The target is a DNA-binding protein from Chromobacterium.

Target sequence: MTYPTKCQYTVRPTLSTDEFAKAVGLRSPSIRKSYSRKGHALGIQPIKLPNGKLRWPLDKIEQLLTGAQQ

Starting minibinder sequence: SSSVGFKVEIFLGPFSNTLDVVLVRKDDPSKVLLLTVTFDKVNEAKKVDVEAEKKGDKYLATLTLLDKDGNELATKSGIVSDDYVVFTIN

A model of the two together, with the target as the first chain:
Amino acid sequence: MTYPTKCQYTVRPTLSTDEFAKAVGLRSPSIRKSYSRKGHALGIQPIKLPNGKLRWPLDKIEQLLTGAQQ
Amino acid sequence: SSSVGFKVEIFLGPFSNTLDVVLVRKDDPSKVLLLTVTFDKVNEAKKVDVEAEKKGDKYLATLTLLDKDGNELATKSGIVSDDYVVFTIN
């Protein structure tokens, strides 16, 4: 027997690379270069989507901008 | 329940009013679906119910967007098949 499988998933707020760059006052190429070289930018690791698009975790960015880091 | 399981990750783009839903078939991880939903109140979405039903050789995917209290914000449905898998790889 086959019937619909329903699962609930939590939404993860993220920014594009262009949005991240604007938020932190940098240019997108600088962030992309840092990611290419180090796997992160400003200490933040993005999620890479299947289409190659990068998603930058908003909670980490907000922590950076408020100065509330460990 | 469906015999086909998916790994699901859901990413909100609050400034572009987008929700990116990535479904990866657990039985064949090379089969990846990317669904993008755009609507005005996407920023209120905190949870998404994902339902996938096999229809012949395709899948009917139904996304129900929920706020933090579980109230329905929107429901979006689409037919997804291997022929329409959105992917890009660097």

Every structure and every effect on binding described here is a computer prediction rather than a measurement.

What does K47A, in the binder's fourth strand, do to the starting design?

Prediction: The modelled interface is essentially unchanged. Lys47 lies against target Gln8, and alanine keeps that contact, so the long, charged side chain appears dispensable. The starting design remains the running best.

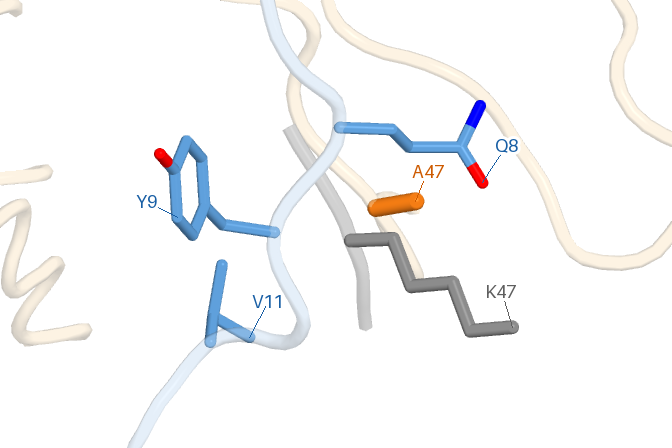
K47A beside target Gln8, Tyr9 and Val11, with the old side chain gray, the new one orange and target residues blue. Dashes in these pictures mark polar contacts in a single prediction; the description keeps to bonds found in a majority of the models.

What follows from S2N and V4L in the binder's N-terminal loop?

Prediction: The modelled interface improves. Val4 has no lasting contact, whereas Leu4 reaches target Thr5, Cys7 and Tyr9. Ser2 grazes target Thr2 and Tyr3, while Asn2 finds no stable partner. Binder Ala52 also gains a backbone hydrogen bond with target Thr5. Leucine's longer hydrophobic reach is a plausible cause, though neither mutation is tested alone. Both enter the running best.

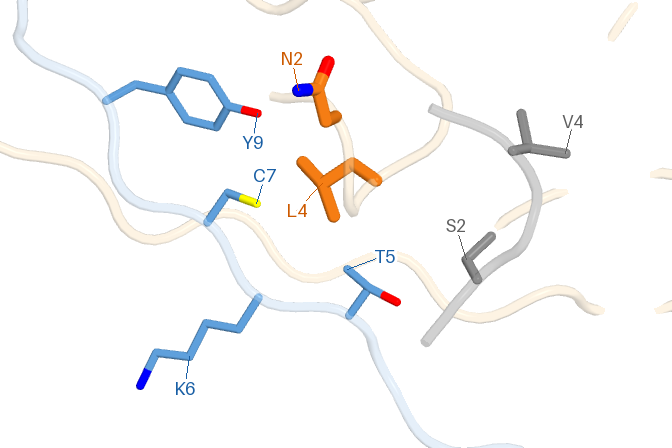
V4L and S2N near target Thr5, Cys7 and Tyr9, with the old binder laid onto the new pose.

How does a mutant with D20V in the second strand and V48F in the fourth fare?

Prediction: The modelled interface deteriorates sharply, and the binder can no longer be placed reliably. In the running best, Asp20 touches target Leu49, while Val48 meets target Val11 and forms a backbone hydrogen bond with target Tyr9. A phenyl ring might crowd this strand pairing, but D20V could also be responsible. Neither is kept.

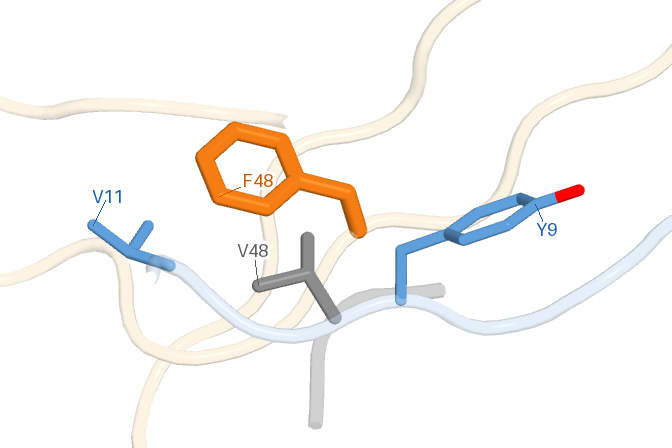
V48F with target Tyr9 and Val11.

What happens with P14V, in the loop after the binder's first strand?

Prediction: This mutation improves the modelled interface. Pro14 only brushes target Thr14. Val14 forms a backbone hydrogen bond with it and nestles against target Pro13 and Leu58. Proline lacks a backbone NH, so valine probably helps by extending the strand pairing while adding hydrophobic contact. P14V joins the running best.

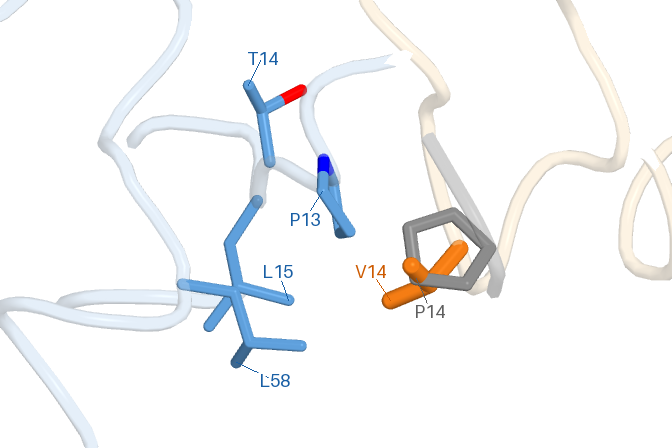
P14V among target Pro13, Thr14, Leu15 and Leu58.

What is the effect of two loop mutations, F15Y and Y84I?

Prediction: The modelled interface holds steady. Tyr15 rests against target Leu15 and Glu19 just as Phe15 does, suggesting that either ring serves. Ile84 gives up Tyr84's contact with target Pro50, including a hydrogen bond to its backbone, at no evident net cost. The running best stays.

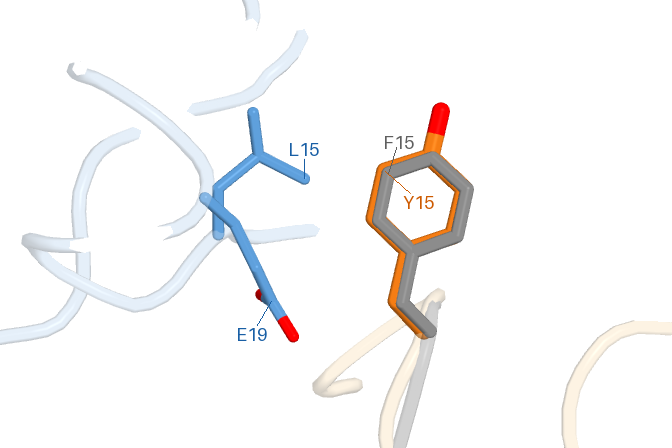
F15Y next to target Leu15 and Glu19.

How does the binder respond to I10K in the first strand together with V48M?

Prediction: There is a severe deterioration in the modelled interface, with no dependable binding arrangement. Ile10 normally touches target Tyr9 and Val11 and bonds through its backbone to target Arg12, while Val48 pairs with target Tyr9. Both are beta-branched residues well suited to strands. Putting a charge near this hydrophobic patch may be costly, though methionine's share is unknown. Both mutations are dropped.

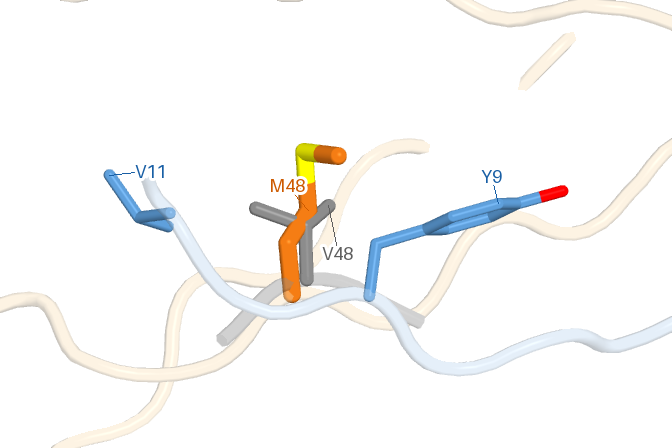
V48M with target Tyr9 and Val11.

What do G5P and N43Y, both in binder loops, bring?

Prediction: The modelled interface improves, and this mutant becomes the running best. Neither position makes lasting contact with the target before or after, and binder Leu19 loses its contact with target Val11, so the contacts do not explain the gain. Proline might stiffen the loop carrying Leu4, but that is conjecture.

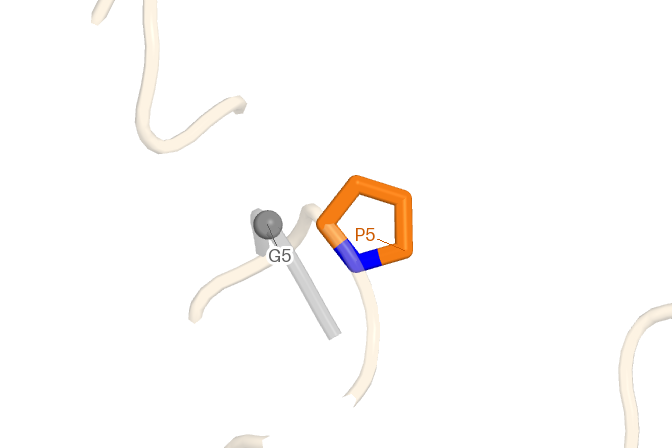
G5P, with no target residue close enough to be drawn.

What if K7D, in the first strand, accompanies K47A?

Prediction: Little changes in the modelled interface. Position 7 stays clear of the target with either charge, and Ala47 again preserves the contact with target Gln8. A salt bridge appears between binder Asp20 and target Lys53 without a net benefit. Neither mutation is carried forward.

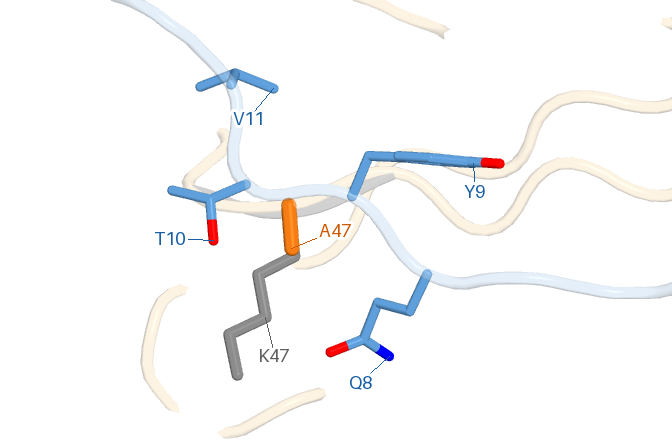
K47A near target Gln8, Tyr9, Thr10 and Val11.

What does L12R do at the end of the binder's first strand?

Prediction: The modelled interface stays about level. Like leucine, arginine touches target Val11 and keeps the backbone hydrogen bonds with target Arg12 and Thr14. Its flexible hydrocarbon stem can probably stand in for leucine. Nearby, binder Val14 gains contact with target Leu15, while binder Leu4 loses target Tyr9. The running best keeps Leu12.

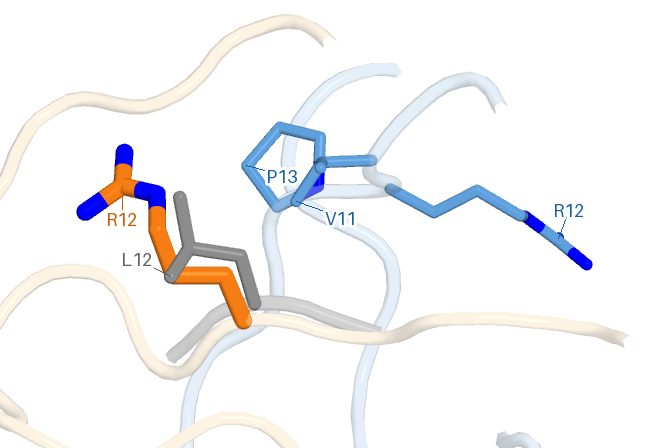
L12R alongside target Val11, Arg12 and Pro13.

How do F11Q in the first strand and V86R in the seventh turn out?

Prediction: Together they make the modelled interface deteriorate greatly. Phe11 spans target Arg12, Thr14, Ile47 and Leu49, but Gln11 retains only Ile47. Target Arg12 also loses its salt bridge with binder Glu9 and its backbone bonds with binder Ile10 and Leu12. Position 86 is out of contact either way, so losing the ring is the likelier cause, although an effect of Arg86 on the fold cannot be excluded. The mutant is discarded.

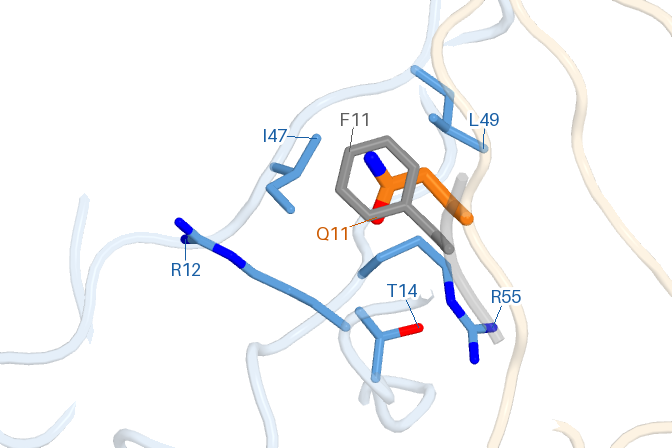
F11Q facing target Arg12, Thr14, Ile47, Leu49 and Arg55.

What comes of S1I at the N-terminus with V8Y in the first strand?

Prediction: The modelled interface deteriorates drastically, leaving the binder's position uncertain. Ser1 has no stable target contact, whereas Val8 sits against target Tyr9. A bulky tyrosine may not fit where valine does, though the mutations are not separated. The running best is unchanged.

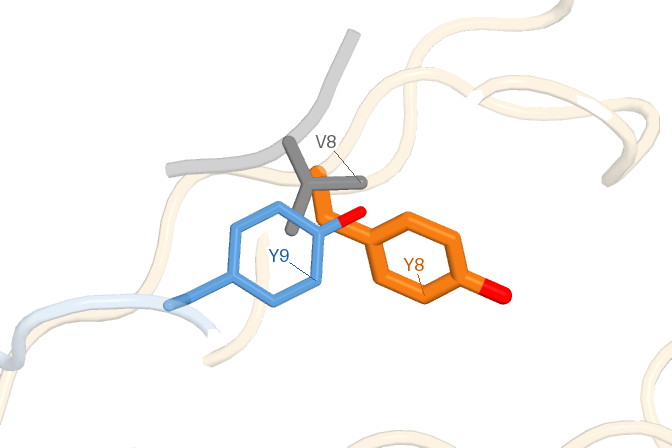
V8Y beside target Tyr9.

What happens when the fourth strand carries K47H and E53L?

Prediction: A large deterioration of the modelled interface follows, and the binder docks differently. Lys47's contact with target Gln8 gives way to hydrogen bonds from His47 to target Thr2 and, backbone to backbone, Thr5. Leu53 loses the contact Glu53 makes with target Pro4. The new bonds belong to a displaced binder and evidently do not compensate. Neither mutation is retained.

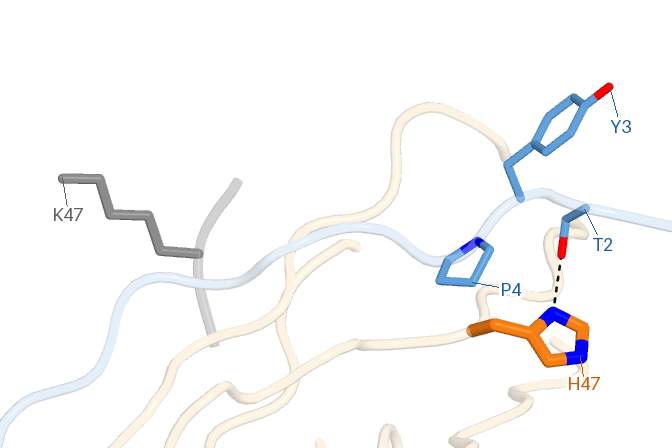
K47H near target Thr2, Tyr3 and Pro4, with the old binder laid onto the new pose.

How does the combination of L4Q and L12N perform?

Prediction: The modelled interface deteriorates steeply. Gln4 loses Leu4's hold on target Thr5, Cys7 and Tyr9, consistent with that patch preferring a hydrophobic partner. Asn12 keeps the contact with target Val11 and the backbone bonds. The visible damage is at position 4, but a short polar residue at 12 may contribute. Both leucines stay.

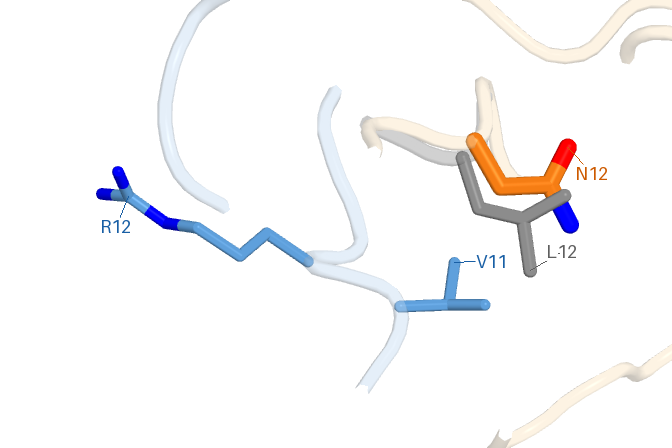
L12N with target Val11 and Arg12.

What results from F11L together with L34V in the third strand?

Prediction: Here the modelled interface deteriorates. Leu11 still meets target Arg12, Thr14 and Ile47, but exchanges Leu49 for Arg55. Val34 keeps target Pro50 and no longer reaches Asn51. Both smaller side chains stay hydrophobic, yet they seem to cover the target surface from Leu49 to Asn51 less fully. The mutant is set aside.

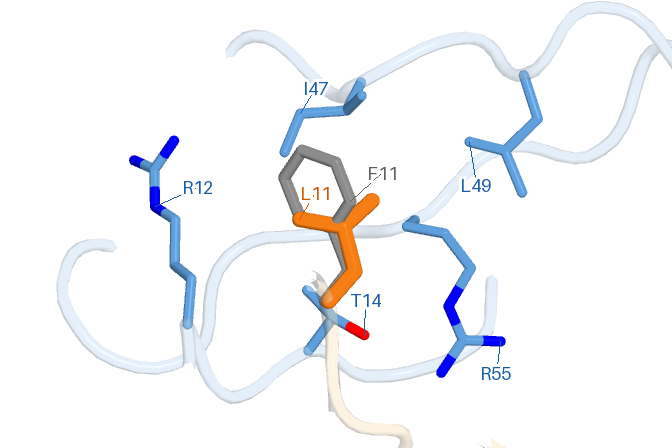
F11L facing target Arg12, Thr14, Ile47, Leu49 and Arg55.

What do N2A and V50A, the latter in the fourth strand, do?

Prediction: The modelled interface deteriorates. Position 2 makes only glancing contact either way. Ala50 still touches target Tyr9, but its backbone now bonds to that residue instead of target Cys7. Binder Lys46 loses its backbone bond with target Val11, while binder Val8 and Ile10 gain bonds with target Thr10. The strand pairing appears to shift, perhaps because alanine holds it less well than valine. Neither mutation is adopted.

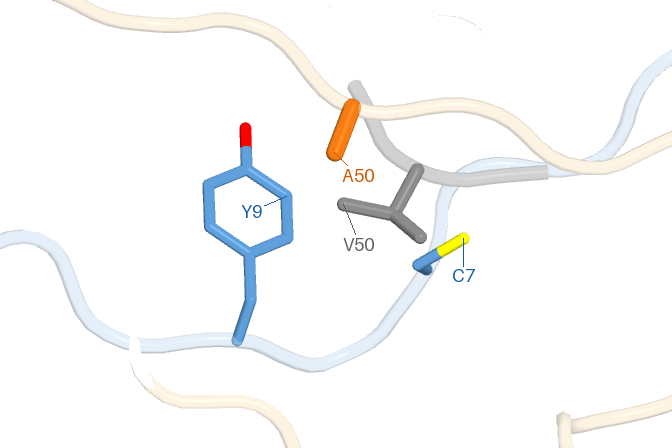
V50A beside target Cys7 and Tyr9.

What is the outcome of L4E with V48D?

Prediction: These mutations cause the modelled interface to deteriorate heavily. Of Leu4's target partners, Glu4 keeps only Cys7. Asp48 still contacts target Tyr9, but Val48's backbone-to-backbone bond is gone, as are the links from binder Lys46 to target Val11 and binder Lys47 to target Gln8. Carboxylates are probably poor partners for this largely nonpolar surface, and aspartate also disfavors strands. The running best stands.

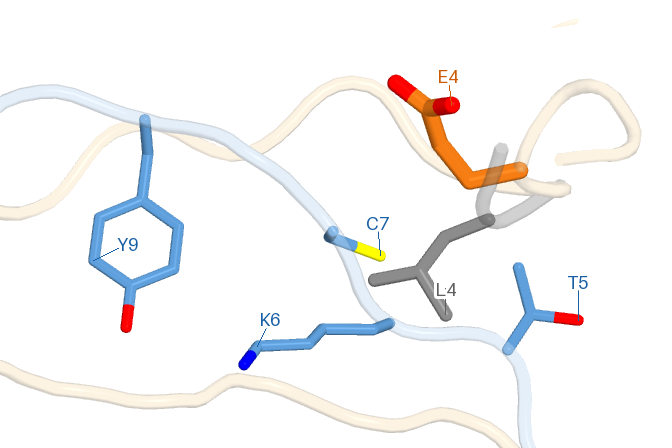
L4E near target Thr5, Lys6, Cys7 and Tyr9.

How does A45Y, in the loop before the fourth strand, fare with E53M?

Prediction: The modelled interface deteriorates substantially as the binder moves to another position. Ala45's light contact with target Val11 and Glu53's contact with target Pro4 both vanish. Replacing Glu53 again coincides with altered docking, which hints that it matters, though tyrosine's bulk could also be the cause. Both are left behind.

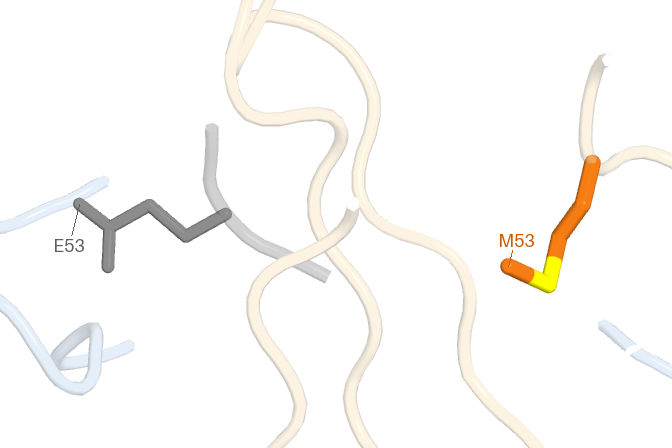
E53M with the old binder laid onto the new pose and no target residue close enough to be drawn.

What happens when L12R and K47A are combined?

Prediction: The modelled interface is much the same. Binder Arg12 preserves leucine's contacts, and Ala47 still touches target Gln8. Binder Asp49 loses its salt bridge with target Lys6, suggesting that this charge pair is not essential. The running best is retained.

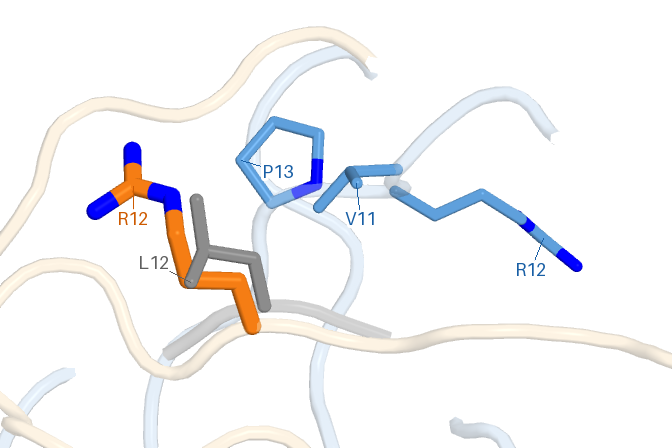
L12R alongside target Val11, Arg12 and Pro13.

What does L12F do on its own?

Prediction: The modelled interface deteriorates markedly. Phe12 keeps the contact with target Val11 and the backbone bonds with target Arg12 and Thr14, so the contacts offer no explanation. Since leucine and arginine both fit, a rigid ring may be the wrong shape here. The mutation is not kept.

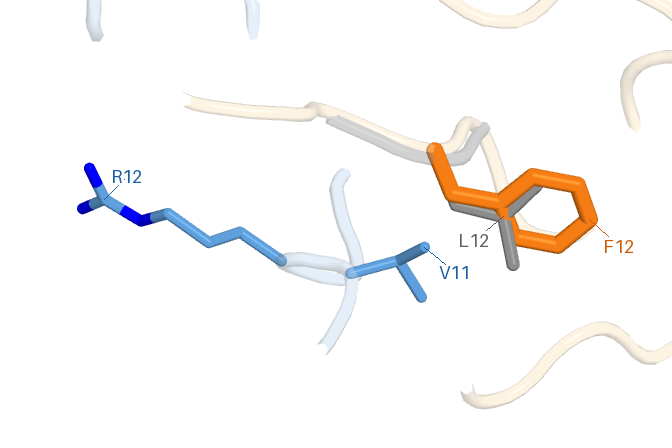
L12F with target Val11 and Arg12.

The best design overall carries S2N, V4L, G5P, P14V and N43Y. Its modelled interface is greatly improved over the start and is predicted with confidence.

Final sequence: SNSLPFKVEIFLGVFSNTLDVVLVRKDDPSKVLLLTVTFDKVYEAKKVDVEAEKKGDKYLATLTLLDKDGNELATKSGIVSDDYVVFTIN

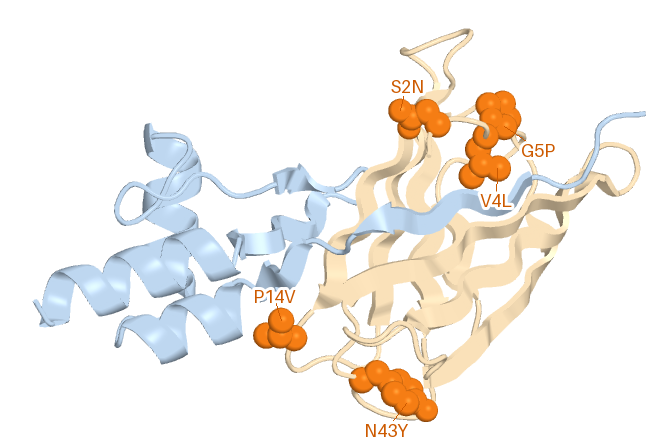
The final complex, with the target pale blue, the binder pale orange and side chains that differ from the start as orange spheres.

The predictions favor a binder that pairs its backbone with the target's extended stretch from Thr5 to Thr14. Binder positions 46, 48, 50 and 52 bond to target Val11, Tyr9, Cys7 and Thr5, while positions 10, 12 and 14 bond to target Arg12 and Thr14. At 14, the clearest single gain, valine is preferred to proline.

Around this pairing, the favored binder side chains are hydrophobic and closely sized: leucine at 4 for target Thr5, Cys7 and Tyr9, and beta-branched residues at 8, 10, 48 and 50 around target Tyr9. Phenylalanine at 11 and leucine at 34 cover the target's Ile47 to Asn51 region. Position 15 accepts phenylalanine or tyrosine, 12 accepts leucine or arginine, and 47 can shrink to alanine.

The predictions argue against phenylalanine at 12. Less certainly, because the mutations come in pairs, they also discourage polar or charged residues at 4, 10, 11 and 48, larger ones at 8, 45 and 48, smaller ones at 11, 34 and 50, and hydrophobic replacements for Glu53.